# Redesigning a minibinder against a DUF5615 protein

Our starting design was a 75-residue minibinder that laid its first helix across a site made of loops, helices and a little strand on a bacterial DUF5615 domain-containing protein. Every structure and binding effect here was predicted by computation, and none was measured.

The target: MASFYANENFPLQVVEHLRALGHDVLTSHDAGQANQAIPDEEVLDYATNVGRIVVTLNRRDFILLHRRHPNHAGIVVCTVDADFSGQAQRVRDAVCAVEGMRSQLVRVNRPS

The starting binder: SEEEKEKAEQAYFRVKNRVQRRPLKSAEARRIIQGKFARAAALLERGDSRSLRAARRALRALYADYLERLRREQQ

Computed backbone of the complex, before any changes:
């Protein structure tokens, strides 16, 4: 089962659905990093050091971070999707479809 | 722009997560705050720059209102 780190602005309802699917999800709140204005680079470093895939709505900044610091435990960038259960399932499916998330960035978009 | 939309969406869920973690005790107060989220979401869906800026302003005002209500519940 993949383990995730959800940054501060990732929808908590999607986190709850990922947990219901059996995933270990650590949020920025759980890690004591909420409301701290922690740079995205430090968020990625932390998640990497604890072996967690970052899941985030902050697509632009994390795509740029991936290019600058590709040596991470994985990144999933998502578009906004009101179907929180479906989004959680698509995140799971996208991660499962990849042979290891080390140094990988995967996009999960709302279905058309 | 896509960057404007992304930032407004991030602000929306940042605020929504904070409120969800510490809900107001009053059901009436929760309903009022939920209505404000619905209005902000409608502005986000329109997606033009004017609506996105209005959504961000609405989210700031919403969060200030939430914090004041939360403070009063702690008296």
């Amino acid at each position: 089962m993949a383990s995730f780190y959800a940054n501060e602005n990732f929808p908590l309802q999607v986190v709850e659905h990922l947990r219901a699917l059996g995933h270990d999800v650590l949020t920025s709140h759980d890690a004591g990093q909420a409301n701290q204005a922690i740079p995205d680079e430090e968020v990625l470093d932390y998640a990497t050091n604890v072996g967690r895939i970052v899941v985030t709505l902050n697509r632009r900044d994390f795509i740029l971070l991936h290019r600058r610091h590709p040596n991470h435990a994985g990144i999933v960038v998502c578009t906004v999707d009101a179907d929180f259960s479906g989004q959680a399932q698509r995140v799971r499916d996208a991660v499962c479809a990849v042979e290891g998330m080390r140094s990988q960035l995967v996009r999960v978009n709302r279905p058309s | 722009s896509e960057e404007e939309k992304e930032k407004a969406e991030q602000a929306y869920f940042r605020v929504k997560n904070r409120v969800q973690r510490r809900p107001l005790k009053s059901a009436e107060a929760r309903r009022i705050i939920q209505g404000k989220f619905a209005r902000a979401a409608a502005l986000l869906e329109r997606g033009d720059s004017r609506s996105l800026r209005a959504a961000r302003r609405a989210l700031r005002a919403l969060y200030a209102d939430y914090l004041e209500r939360l403070r009063r519940e702690q008296q």

Let us walk along that helix. At one end, Glu3, Glu6, Lys7 and Glu9 faced the target's charged run of Arg59, Arg60 and Asp61. In the middle, Phe13 rested against target Pro11, Leu57, Val80 and Phe84, while Asn17 hydrogen-bonded to the backbone of target Glu8, Phe10 and Leu12. At the far end, Gln20 and Arg21 both leaned on target Leu12.

Each variant was built from, and compared with, the best design so far: the incumbent.

## 1. Positions 16 and 18

With threonine in place of Lys16 and tyrosine in place of Arg18, predicted affinity fell. Lys16 had only grazed target Gln13, and threonine made no lasting contact. Tyrosine hydrogen-bonded to target Glu8 and Asn35 but could not reproduce arginine's salt bridge to Glu8. Hydrogen bonds to target Arg60 and His29 also disappeared elsewhere, so several losses may have contributed.

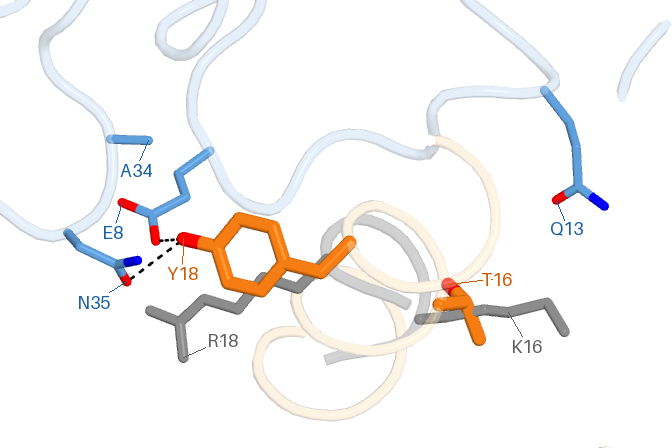
Tyrosine for Arg18 and threonine for Lys16 near target Glu8, Gln13 and Asn35, with old side chains gray, new ones orange and target residues blue. The close-ups each come from a single predicted structure, whose polar contacts are dashed; only those that persist from model to model count as bonds in the text.

## 2. Positions 13 and 17

Glycine in place of Phe13 and aspartate in place of Asn17 were predicted to impair binding severely. No reliable bound structure emerged, so we can only infer why. Glycine removed the ring from a hydrophobic patch, and aspartate lacked the amide that lets asparagine donate hydrogen bonds.

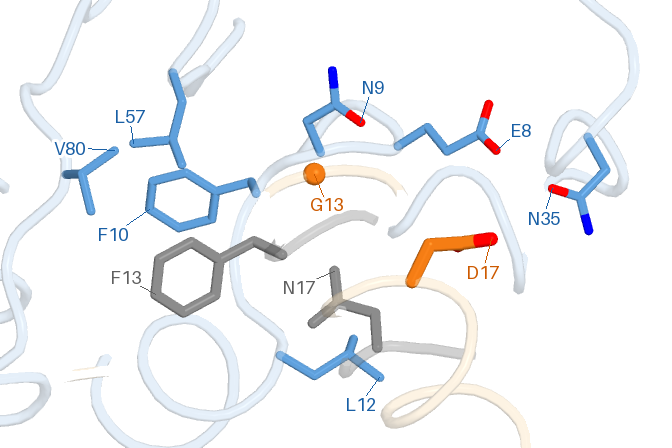
Aspartate for Asn17 and glycine for Phe13, with target Glu8, Phe10, Leu12, Leu57 and Val80.

## 3. Positions 9 and 13

Next came tyrosine in place of Glu9 and isoleucine in place of Phe13, and the variant ranked far lower. Its placement was uncertain. Tyrosine gave up the charge that had paired with target Arg59, while branched isoleucine may have fitted poorly where a flat ring had lain.

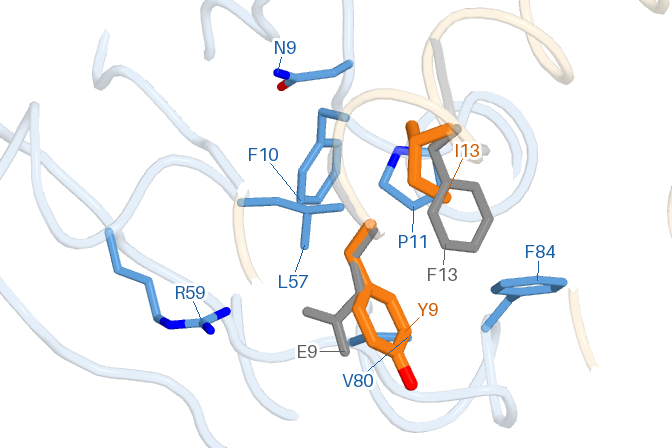
Isoleucine for Phe13 and tyrosine for Glu9, overlaid on the incumbent's pose near target Pro11, Arg59, Val80 and Phe84.

## 4. Positions 3 and 17

Asparagine in place of Glu3 and glutamine in place of Asn17 greatly reduced predicted binding, leaving no dependable pose. Glu3 had rested against target Arg60. Glutamine kept Asn17's amide but added a carbon, perhaps carrying it out of register with the target backbone.

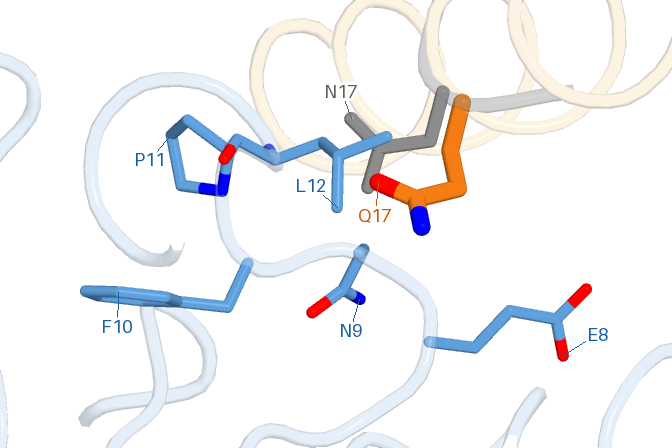
Glutamine for Asn17, overlaid on the incumbent's pose beside target Glu8, Phe10 and Leu12.

## 5. Positions 6 and 16

Leucine in place of Glu6 and aspartate in place of Lys16 left predicted binding essentially unchanged. Leucine still touched target Arg59 but lost the hydrogen bonds to the backbone there and at Arg60. Aspartate gained one to target Gln13, and binder Gln20 switched its own from target Glu16 to Gln13. Gains and losses may have cancelled.

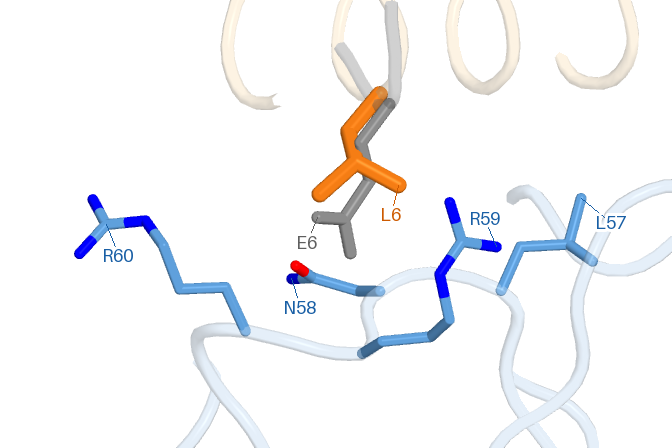
Leucine for Glu6, beside target Asn58, Arg59 and Arg60.

## 6. Positions 18 and 20

The variant with histidine in place of Arg18 and tryptophan in place of Gln20 ranked about level with the incumbent. Histidine lost the salt bridge to target Glu8 and scarcely reached Asn35. Possibly in compensation, tryptophan spread across target Leu12, Gln13 and Glu16, and binder Glu45 paired with target Arg110. The starting design remained the incumbent.

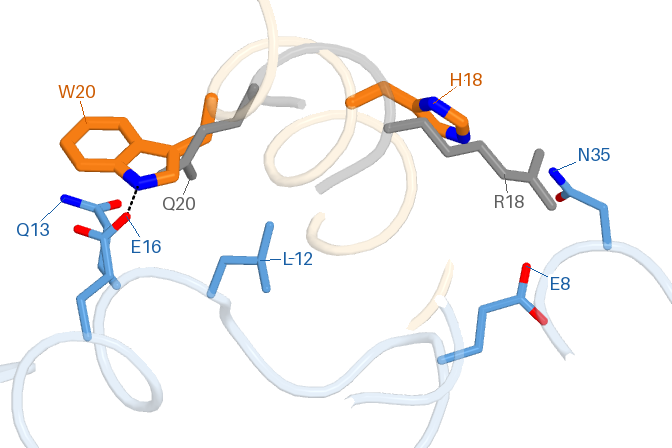
Tryptophan for Gln20 and histidine for Arg18, with target Glu8, Leu12, Gln13, Glu16 and Asn35.

## 7. Positions 20 and 21

With methionine in place of Gln20 and tyrosine in place of Arg21, predicted affinity rose. Methionine gave up the hydrogen bond to target Glu16 and lay against Leu12 and Gln13. Tyrosine kept arginine's packing against target Leu12 and His29 and its hydrogen bond to Thr27, though not the one to His29.

Covering target Leu12 with less polar side chains plausibly outweighed these losses, along with those of binder Glu6's backbone bonds and Phe13's contact with target Leu57. Both changes were carried forward, and neither could be credited alone.

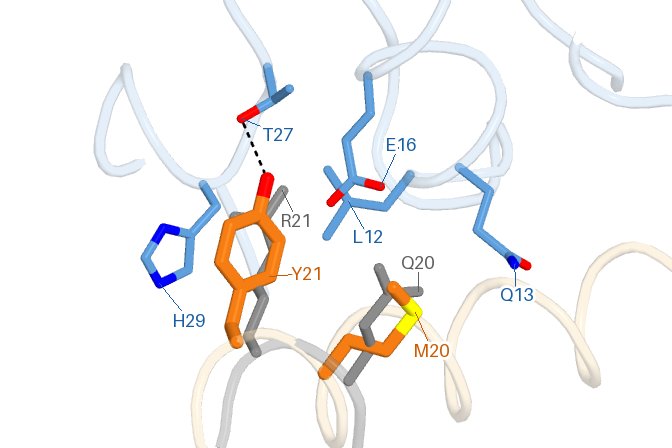
Tyrosine for Arg21 and methionine for Gln20, with target Leu12, Gln13, Thr27 and His29.

## 8. Positions 6 and 10

For aspartate in place of Glu6 and leucine in place of Gln10, the predicted effect was negative. In the new incumbent, Glu6 formed a salt bridge with target Arg59, and aspartate preserved it. Leucine touched target Asn9 and Leu57 but lost glutamine's hydrogen bond to Asn9, which seemed the likelier cost.

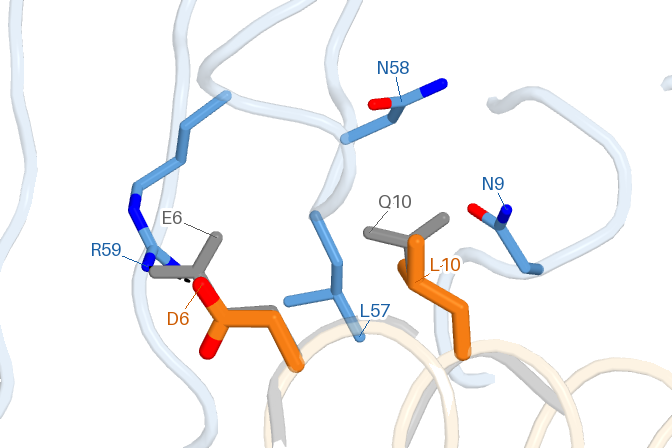
Leucine for Gln10 and aspartate for Glu6, with target Asn9, Leu57, Asn58 and Arg59.

## 9. Positions 13 and 20

With glutamine in place of Phe13 and leucine in place of Met20, predicted affinity fell steeply. The complex could not be modelled with confidence. Since leucine kept position 20 hydrophobic, suspicion fell mainly on putting a polar amide against target Pro11, Val80 and Phe84.

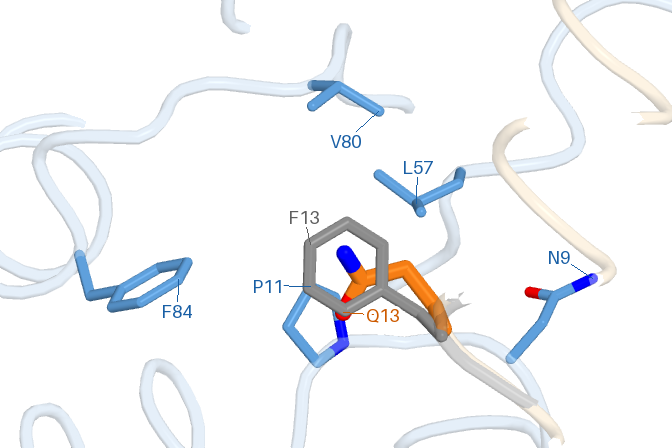
Glutamine for Phe13, overlaid on the incumbent's pose against target Pro11, Val80 and Phe84.

## 10. Positions 14 and 21

Valine in place of Arg14 and leucine in place of Tyr21 had a strongly negative predicted effect. Valine still met target Glu8 and Asn9, and leucine still met target Leu12 and His29. However, the hydrogen bond to target Thr27 vanished, as did binder Phe13's contact with target Val80. Removing a positive charge beside target Glu8 may have added to the cost.

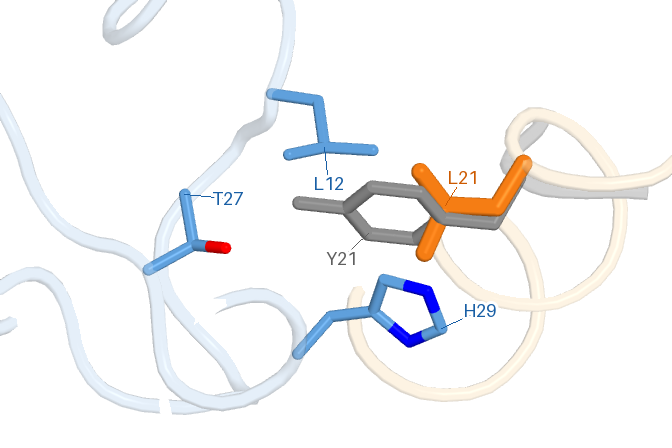
Leucine for Tyr21, with target Leu12, Thr27 and His29.

## 11. Positions 17 and 18

The variant with phenylalanine in place of Asn17 and glutamine in place of Arg18 ranked far lower. It had no trustworthy pose to inspect. Chemically, a phenyl ring could not supply asparagine's hydrogen bonds to the target backbone, nor glutamine a salt bridge to target Glu8.

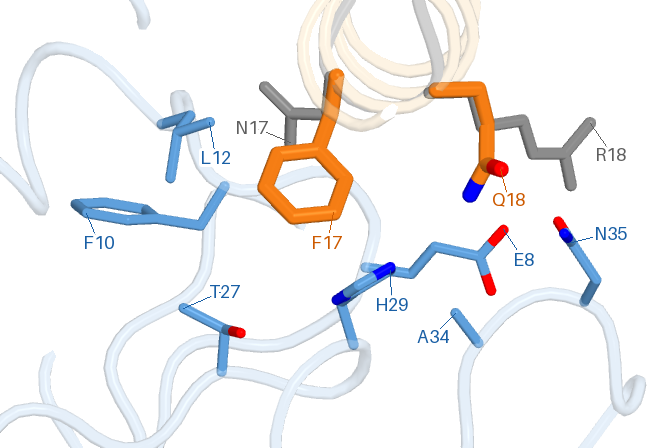
Phenylalanine for Asn17 and glutamine for Arg18, overlaid on the incumbent's pose near target Glu8, Phe10, Leu12 and Asn35.

## 12. Positions 3 and 6

Glycine in place of Glu3 and isoleucine in place of Glu6 sharply reduced predicted binding, and the binder's placement became uncertain. The glutamates had formed salt bridges with target Arg60 and Arg59, respectively. Losing both may have been too much, and glycine may also have loosened the helix.

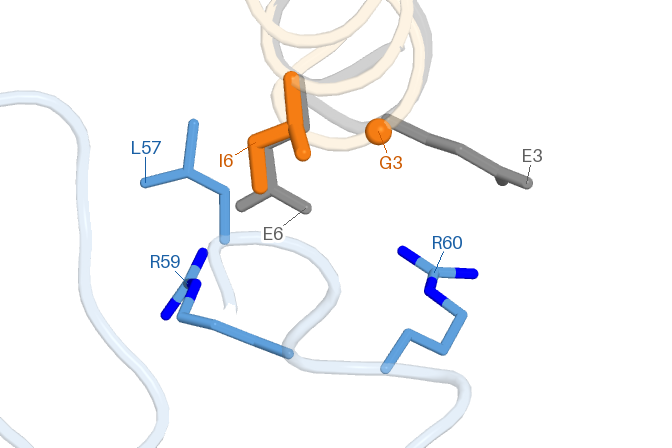
Isoleucine for Glu6 and glycine for Glu3, overlaid on the incumbent's pose beside target Arg59 and Arg60.

## 13. Positions 9 and 20

Valine in place of Glu9 and serine in place of Met20 were predicted to impair binding. Valine touched target Val80 as glutamate had, although binder Phe13 lost that contact. Little serine only brushed target Leu12 and no longer reached Gln13, suggesting that methionine's coverage had mattered.

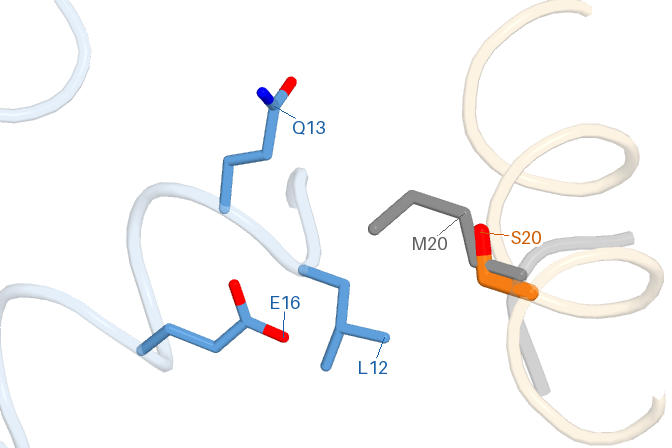
Serine for Met20, with target Leu12, Gln13 and Glu16.

## 14. Positions 6 and 13

With tryptophan in place of Glu6 and threonine in place of Phe13, predicted affinity fell a long way. No convincing complex emerged. Tryptophan could not keep the salt bridge to target Arg59, and threonine was probably too small and polar for the hydrophobic patch.

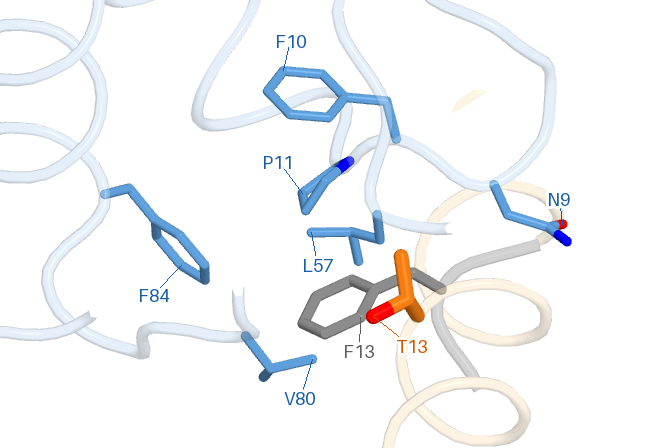
Threonine for Phe13, with target Pro11, Leu57, Val80 and Phe84.

## 15. Positions 9 and 56

Phenylalanine in place of Glu9 and glutamate in place of Arg56 were predicted to improve binding. The new ring lay against target Val80, plausibly suiting that nonpolar side chain better than glutamate had, while binder Phe13 lost its contact there. Position 56, on the binder's third helix, had no persistent target contact before or after, so the contacts could not explain any contribution from it. Both changes entered the incumbent.

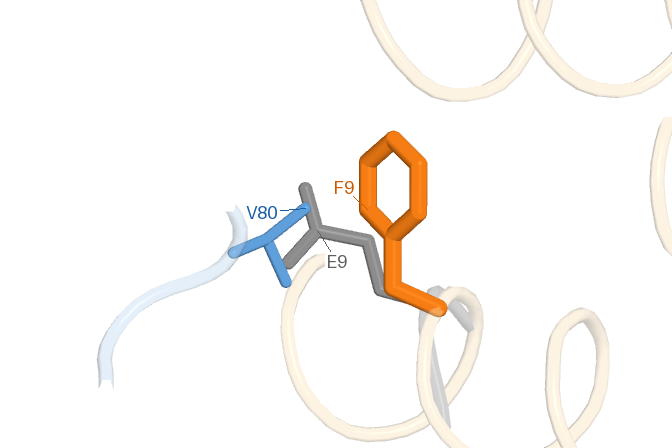
Phenylalanine for Glu9, beside target Val80.

## 16. Positions 13 and 17

For methionine in place of Phe13 and threonine in place of Asn17, the predicted effect was strongly negative, and the pose was unreliable. Flexible methionine may have been a poor substitute for a ring against target Pro11 and Phe84. Threonine probably could not span asparagine's three partners on the target backbone.

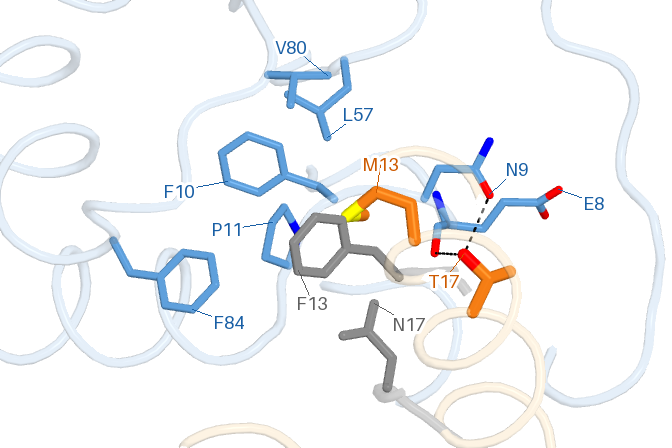
Methionine for Phe13 and threonine for Asn17, with target Glu8, Phe10, Pro11 and Phe84.

## What this target wanted

The best design overall was variant 15, which carried Phe9, Met20, Tyr21 and Glu56 and ranked far higher than the start, with a confidently predicted interface.

Its sequence: SEEEKEKAFQAYFRVKNRVMYRPLKSAEARRIIQGKFARAAALLERGDSRSLRAAERALRALYADYLERLRREQQ

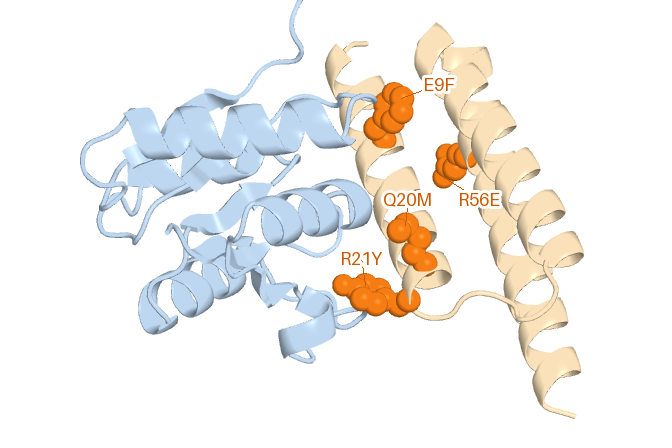
The whole final complex, with the target pale blue, the binder pale orange and side chains that differ from the start as orange spheres.

So what should we take away? At the center, the predictions favored aromatic Phe13 against target Pro11 and Phe84, and the short amide of Asn17 against the backbone of target Glu8, Phe10 and Leu12. Every variant replacing either ranked far lower, even with similar side chains, although no change was tested alone.

On the flanks, they favored large, mostly nonpolar side chains: Phe9 on target Val80, and Met20 and Tyr21 over target Leu12, with the tyrosine also hydrogen-bonding to target Thr27. They also favored keeping the polar partners: Gln10 for target Asn9, Arg14 and Arg18 near target Glu8 and Asn35, and acidic residues at positions 3 and 6 facing target Arg60 and Arg59.

Variants that replaced Glu6 or Arg18 sometimes held level when contacts were gained elsewhere. The predictions argued against removing both acids together, shrinking position 20 to serine, or trading the hydrogen-bonding side chains at positions 10 and 21 for plain hydrocarbon.